# Walking through a minibinder for deoxycytidine triphosphate deaminase

The target is deoxycytidine triphosphate deaminase, and the binder is a minibinder of 69 residues.

Target sequence: MIPGAVLERSAIRELLLATPPLVEGWIDLSAQLQPHGFDLTLRDVASFAGPGRVGPGREREVAPTRPLPFEEDGGLTLAPGAYLLTFNEVVRLPLDLMALAWPRSTLLRCGVSVHNAVWDAGYHGRSQALLVVHNPAGFRVVRNAPLVQMVFLRLGRPVAQGYAGRYQGENLTPAGP

Starting binder, the first baseline: ESALYRLLWAKLGSKVEEPDQFKKLIEKYDKGQITLNQFADFIMDMFDLKDKEAVLRFLRKVIEKARSQ

Backbone model:
Amino acid sequence: MIPGAVLERSAIRELLLATPPLVEGWIDLSAQLQPHGFDLTLRDVASFAGPGRVGPGREREVAPTRPLPFEEDGGLTLAPGAYLLTFNEVVRLPLDLMALAWPRSTLLRCGVSVHNAVWDAGYHGRSQALLVVHNPAGFRVVRNAPLVQMVFLRLGRPVAQGYAGRYQGENLTPAGP
Amino acid sequence: ESALYRLLWAKLGSKVEEPDQFKKLIEKYDKGQITLNQFADFIMDMFDLKDKEAVLRFLRKVIEKARSQ
């Protein structure tokens, strides 16, 4: 019998108990661990402060960003536009798992989208995503709110070489607030 | 098996759905690989508990008793 590719709650928990753990830095484990996923929570928001560039090969210039401070109550009101999110959680994928993430339905119902790249097997980092406020009335985010659900998929066989791209080890310095 | 494991199994074992994970959780705490706060988080998730302060009080009592053995 071949096990299903998508990890469910108990399988995710087993890997949270592994060394090293699949995910660390959660706010509320009971709330974030889902039947077939793990919610990622908001750590930081930044606006884009200039252009980026991609070219052939490994030619890349990541757009600069400007941090947006949360208000005293932990909230931040966002005008329509694009923003870079940083999540609280550090994700470390073993060589036999990849991951995808999808925004929680509340965001979609508010005219807000979140977009992310695929998480390759062997990725280790504090991940980022694009948040776009389409709603002309804006959107309010709160520090530590769950924004996306990450889903973990078993590979048919482990990769020999894990993710070694530009973002390996990203954002692992100690977090603010 | 540790004294902490034996004491926790005596109190919770009849409700444990994942015995291997329960044992591994306790081993990680015994090895100092997770904090008491993280230990409580896992207990809450495994047993669908809502009151973290009650879980923390319970765990402290059991840990103290385990140290006396």
């Amino acid at each position: 019998m071949i096990p299903g590719a998508v990890l469910e709650r108990s399988a995710i928990r087993e890997l949270l108990l592994a060394t090293p753990p699949l995910v660390e830095g959660w706010i509320d484990l009971s709330a974030q661990l889902q039947p077939h996923g793990f919610d990622l929570t908001l750590r930081d928001v930044a606006s884009f402060a200039g252009p980026g560039r991609v070219g052939p090969g490994r030619e890349r210039e990541v757009a600069p960003t400007r941090p947006l401070p949360f208000e005293e109550d932990g909230g931040l009101t966002l005008a329509p536009g694009a923003y870079l999110l940083t999540f609280n959680e550090v994700v470390r994928l073993p060589l036999d798992l990849m991951a995808l993430a999808w925004p929680r339905s509340t965001l979609l119902r508010c005219g807000v989208s979140v977009h992310n790249a695929v998480w390759d097997a062997g990725y280790h980092g504090r991940s980022q995503a694009l948040l776009v406020v389409h709603n002309p009335a804006g959107f309010r985010v709160v520090r530590n709110a769950p924004l996306v659900q990450m889903v973990f998929l078993r590979l048919g066989r482990p990769v020999a070489q894990g993710y070694a791209g530009r973002y390996q080890g990203e954002n692992l310095t100690p977090a603010g607030p | 098996e540790s004294a902490l494991y034996r004491l926790l199994w005596a109190k919770l074992g009849s409700k444990v759905e994942e015995p291997d994970q329960f044992k591994k959780l306790i081993e990680k705490y015994d090895k100092g690989q997770i904090t008491l706060n993280q230990f409580a988080d896992f207990i809450m998730d495994m047993f669908d508990l809502k009151d973290k302060e009650a879980v923390l009080r319970f765990l402290r009592k059991v840990i103290e008793k385990a140290r006396s053995q």

Every structure below was computed, and so was every verdict on whether a swap raised, lowered or preserved binding; nothing was measured.

## 1. K28Y

Now, when it comes to K28Y, predicted binding to the target got much worse. Residue 28 sits on the binder's helix 2. In the baseline, K28 hydrogen-bonded to the backbone of the target's L17 and A18 and to T19, while its chain lay against L17. Y28 kept the L17 contacts but lost those to A18 and T19. Nearby, the binder's Q21 and L25 also came away from L17, while D45 gained a contact with S30. The bulkier aromatic ring probably could not replace lysine's full set of polar contacts. The baseline stayed as it was.

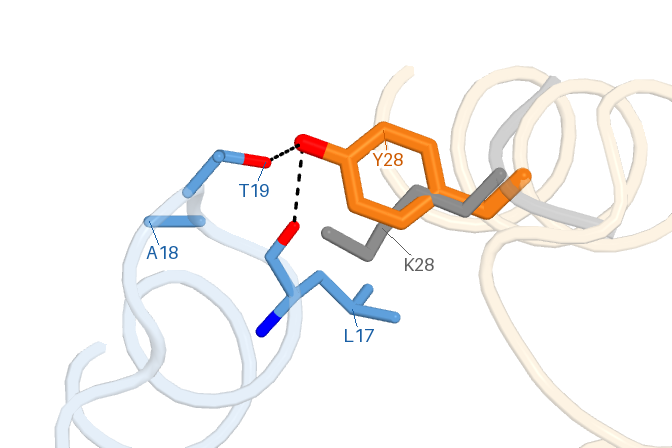
K28Y beside the target's L17, A18 and T19, with the old side chain in gray, the new one in orange and the target's residues in blue. The close-ups each come from a single predicted structure, whose polar contacts are dashed; the text follows the consensus of the predictions, so the two can differ.

## 2. D41V

In comparison to the baseline, the binder carrying D41V showed a large predicted loss of affinity for the target. Residue 41 is on helix 3, where D41 rested against the target's L29. V41 kept that contact and added one with W26, while the binder's Q21, over on helix 2, lost its contact with L17. Valine is greasy and cannot hydrogen-bond through its side chain, but that alone hardly accounts for so large a drop, and the contacts don't explain it. The baseline was unchanged.

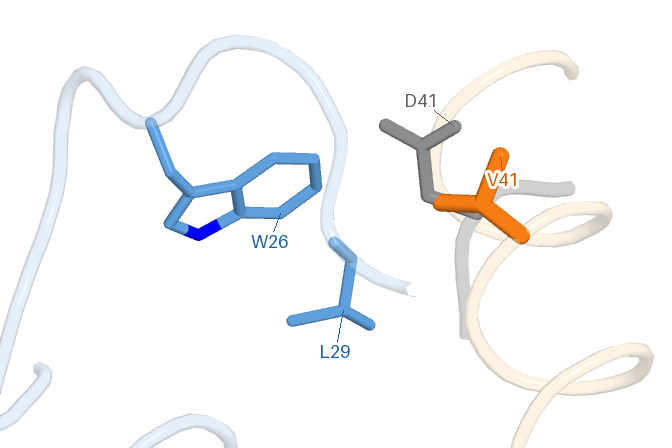
D41V beside the target's W26 and L29.

## 3. D45F

The binder was changed by D45F, and what followed for predicted binding was severe impairment. D45, on helix 3, formed salt bridges with two target arginines, R9 and R13. The model gave no trustworthy placement for the mutant, so F45's own contacts can't be read. The likely reason is charge: phenylalanine has none, so it could not form either salt bridge. D45 remained in the baseline.

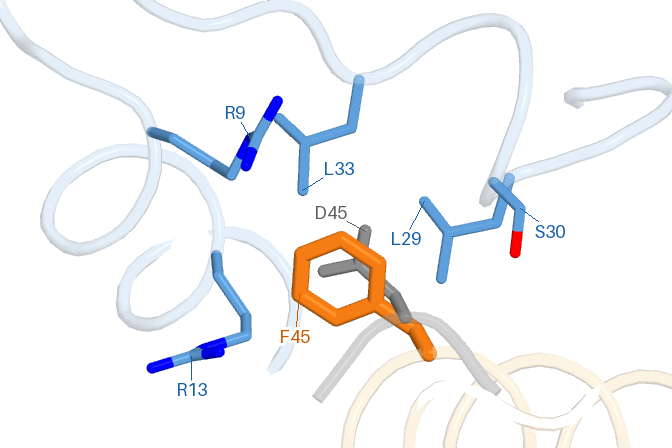
D45F beside the target's R9, R13, L29, S30 and L33.

## 4. K28Q/F42M

On the matter of K28Q/F42M, predicted binding suffered badly. The first swap removed the helix 2 lysine that reached L17, A18 and T19. The second changed F42 on helix 3, the binder's broadest contact, which touched the target's R13, L16, L17, W26 and L29. Glutamine is shorter than lysine and uncharged; methionine is flexible and has no aromatic ring. The mutant's pose was too uncertain to show new contacts, and with both swaps made together, the blame can't be divided. Neither was kept.

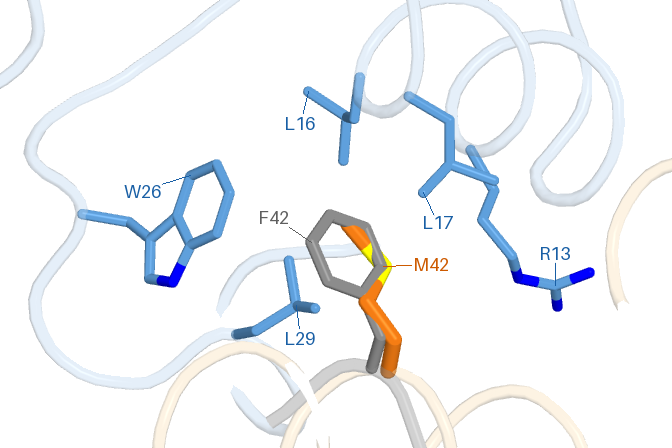
F42M, one of this mutant's two swaps, beside the target's R13, L16, L17, W26 and L29.

## 5. K24L/F42L

K24L/F42L was expected to weaken binding greatly. K24, on helix 2, had made only marginal contact with the target's L17; L24 settled firmly against it. On helix 3, L42 kept R13 and L29 but lost the contacts that F42 had made with L16, L17 and W26. The smaller, non-aromatic side chain at 42 probably covered less of the greasy surface, and the gain at 24 did not make up for it. Still, the pair was tested as one, and the baseline stood.

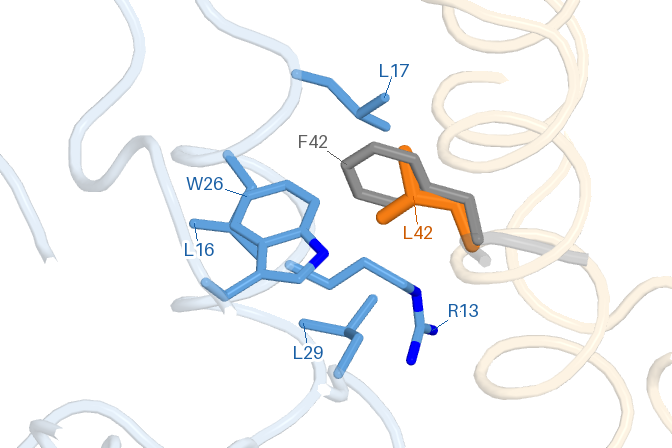
F42L, one of this mutant's two swaps, beside the target's R13, L16, L17, W26 and L29.

## 6. L25K/F42L

Next to the baseline, the L25K/F42L variant was predicted to bind the target far worse. L25, on helix 2, lay against the target's L17, and F42 covered its wider patch from helix 3. The swaps put a charged lysine in the first place and a smaller side chain in the second. No reliable pose came out, so the new contacts are unknown. A charge facing a greasy leucine is a plausible problem, but the two swaps can't be separated. The baseline carried on unchanged.

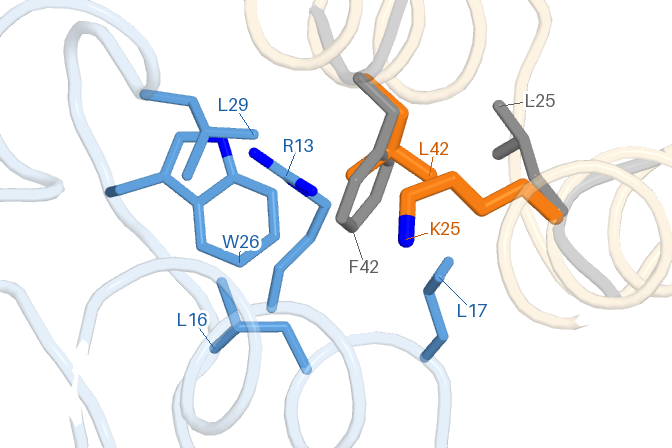
F42L and L25K, laid onto the earlier design's pose, beside the target's R13, L16, L17, W26 and L29.

## 7. F42W

Now, when it comes to F42W, made alone, predicted binding got much worse. W42 still touched all five of F42's target residues: R13, L16, L17, W26 and L29. The losses were elsewhere on the binder: K28 gave up its hydrogen bonds to the backbone of A18 and to T19, and D41 left L29. Q21 gained a contact with R13. Tryptophan is larger than phenylalanine, and the extra bulk may have disturbed its neighbors. F42 stayed in the baseline.

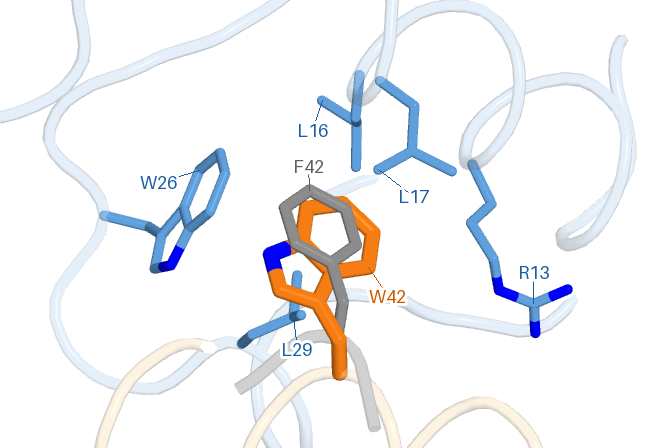
F42W beside the target's R13, L16, L17, W26 and L29.

## 8. Q21K

In comparison to the baseline, the binder carrying Q21K showed a large modelled loss of affinity for the target. Q21, on helix 2, hydrogen-bonded to S10, both backbone and side chain, and to R13, while lying against E14 and L17. The mutant had no dependable pose. Lysine brings a positive charge close to the target's positively charged R13, so repulsion is a reasonable inference. The baseline kept its glutamine.

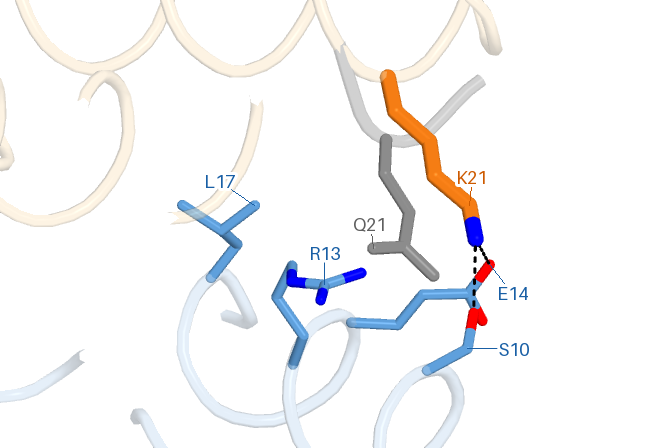
Q21K beside the target's S10, R13, E14 and L17.

## 9. K28W

The binder was changed by K28W, and what followed for predicted binding was heavy impairment. This was the same helix 2 position as in K28Y, where lysine served L17, A18 and T19. The modelled placement was too unsure to list W28's contacts. As with tyrosine, a bulky aromatic ring probably suited this spot poorly. K28 remained.

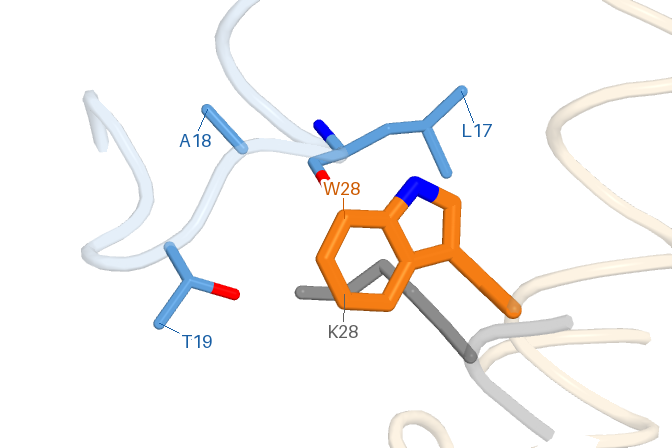
K28W beside the target's L17, A18 and T19.

## 10. L25M/F42L

On the matter of L25M/F42L, predicted binding suffered greatly. M25 still rested against the target's L17, as L25 had. L42 held on to L17 and L29 but lost R13, L16 and W26, although the binder's Q38 picked up a contact with W26. The narrower reach of leucine at 42 is the likelier weakness, though the paired swaps leave that unproven. The baseline was still the starting binder.

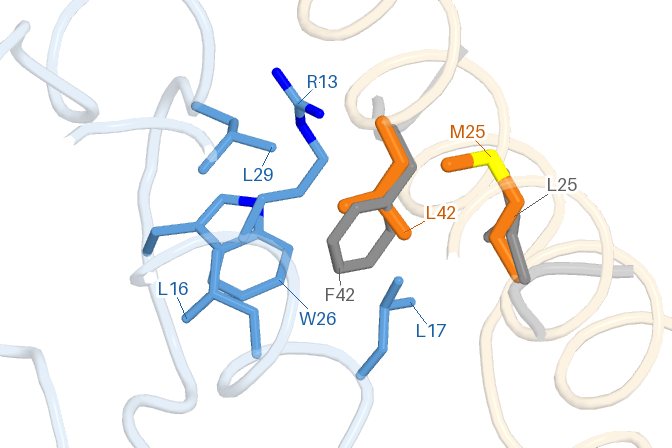
F42L and L25M beside the target's R13, L16, L17, W26 and L29.

## 11. D41Q

D41Q was expected to improve binding. On helix 3, D41 had only rested against the target's L29. Q41 instead hydrogen-bonded to the backbone of L29 and lay against W26, and the binder's Q38 also came to touch W26. Glutamine is longer than aspartate and uncharged, yet still polar, which probably let it serve both partners; valine at this position could not have made the hydrogen bond. D41Q joined the baseline.

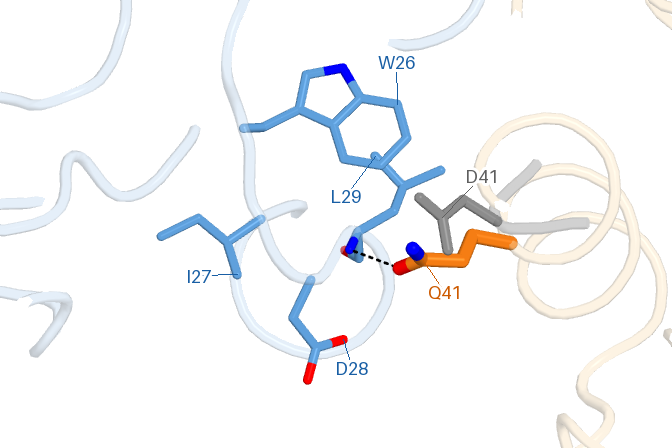
D41Q beside the target's W26, I27, D28 and L29.

## 12. K28L/I43M

Next to the new baseline, the K28L/I43M variant was predicted to bind the target better. L28 kept the contact with L17 and gave up the hydrogen bonds to the backbone of A18 and to T19. Residue 43, on helix 3, had no lasting contact with the target before or after. Leucine is greasy and less bulky than tyrosine or tryptophan, so it may suit L17 better, but I43M was not tested alone and might have contributed. Both swaps were carried forward.

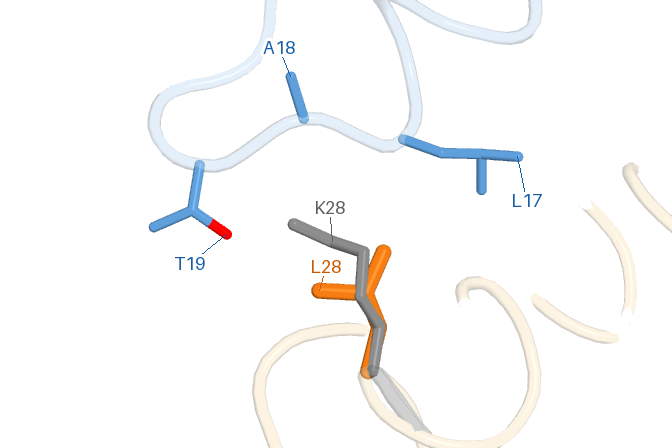
K28L, one of this mutant's two swaps, beside the target's L17, A18 and T19.

## 13. D45E

Now, when it comes to D45E, predicted binding to the target got better. E45 kept both salt bridges, to R9 and R13, and also lay against L29, S30 and L33. The binder's Q21 gained a contact with R13. Glutamate has the same charge as aspartate on a longer side chain, which probably explains the wider reach. E45 entered the baseline.

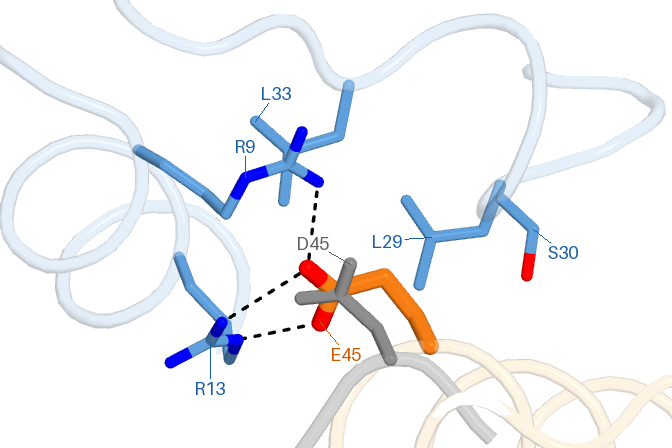
D45E beside the target's R9, R13, L29, S30 and L33.

## 14. M46L

In comparison to the baseline, the binder carrying M46L showed a predicted loss of affinity for the target. Like M46, L46 on helix 3 rested against the target's R13. Around it, F42 lost its contact with R13, while E45 gained one there and let go of S30. Leucine is less flexible than methionine, which may have upset this crowded spot, but the contacts give only a partial explanation. M46 stayed.

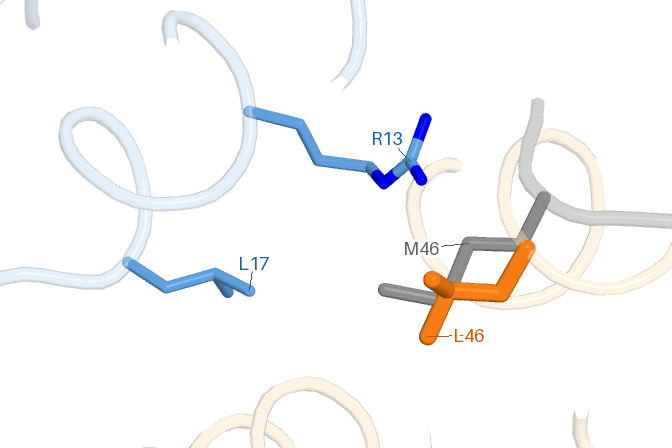
M46L beside the target's R13 and L17.

## 15. A40V

The binder was changed by A40V, and what followed for predicted binding was no clear net effect. Residue 40 is on helix 3, and neither the alanine nor the valine made a lasting contact with the target. That fits the result: a slightly larger greasy side chain had nothing on the target to work with. The baseline kept A40.

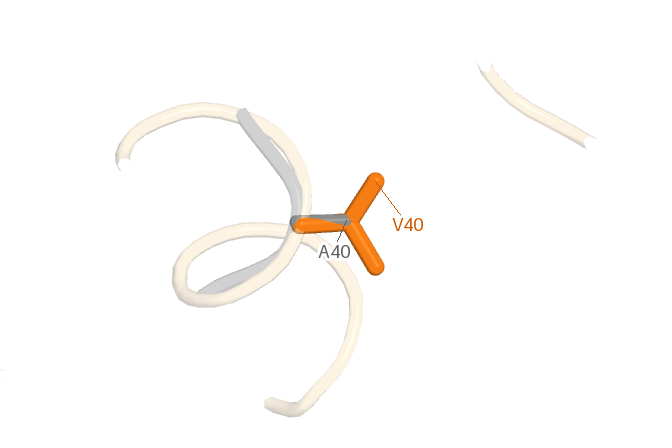
A40V, with no target residue close enough to be drawn.

## The final design

The best design carried D41Q, K28L, I43M and D45E, and was predicted to bind far better than the starting binder.

Final binder: ESALYRLLWAKLGSKVEEPDQFKKLIELYDKGQITLNQFAQFMMEMFDLKDKEAVLRFLRKVIEKARSQ

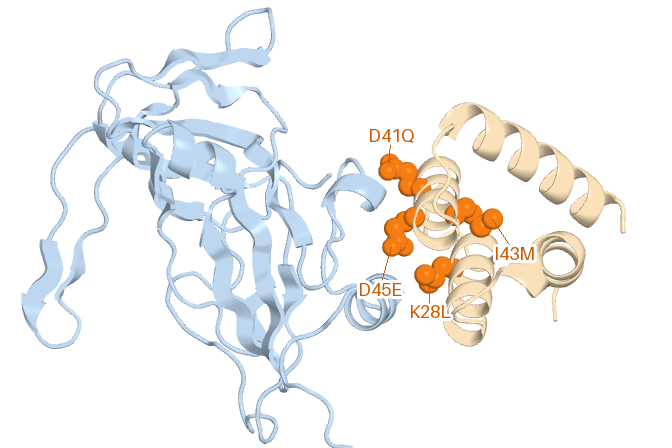
The whole final complex, with the target in pale blue, the binder in pale orange and the side chains that differ from the start as orange spheres.

## What this target wants from a binder

The predictions favor a greasy center with polar and negatively charged contacts around it. At the center is F42, which meets the target's R13, L16, L17, W26 and L29. Tryptophan failed there by itself, and leucine and methionine failed in company with other swaps, so phenylalanine is the safest choice.

Position 45 needs a negative charge for R9 and R13. Glutamate was favored over aspartate, and phenylalanine fared badly. Position 41 favors a long, uncharged polar side chain that can reach W26 and the backbone of L29; valine was a poor substitute. At position 21, glutamine serves S10 and R13, and lysine is best avoided.

Position 28 faces L17. Leucine did well there, though only alongside I43M, while tyrosine and tryptophan did not. Position 25 also faces L17, and leucine remains the sensible choice, since its replacements were tried only together with F42L. Methionine was favored over leucine at 46. Position 40, away from the target, offers little to gain.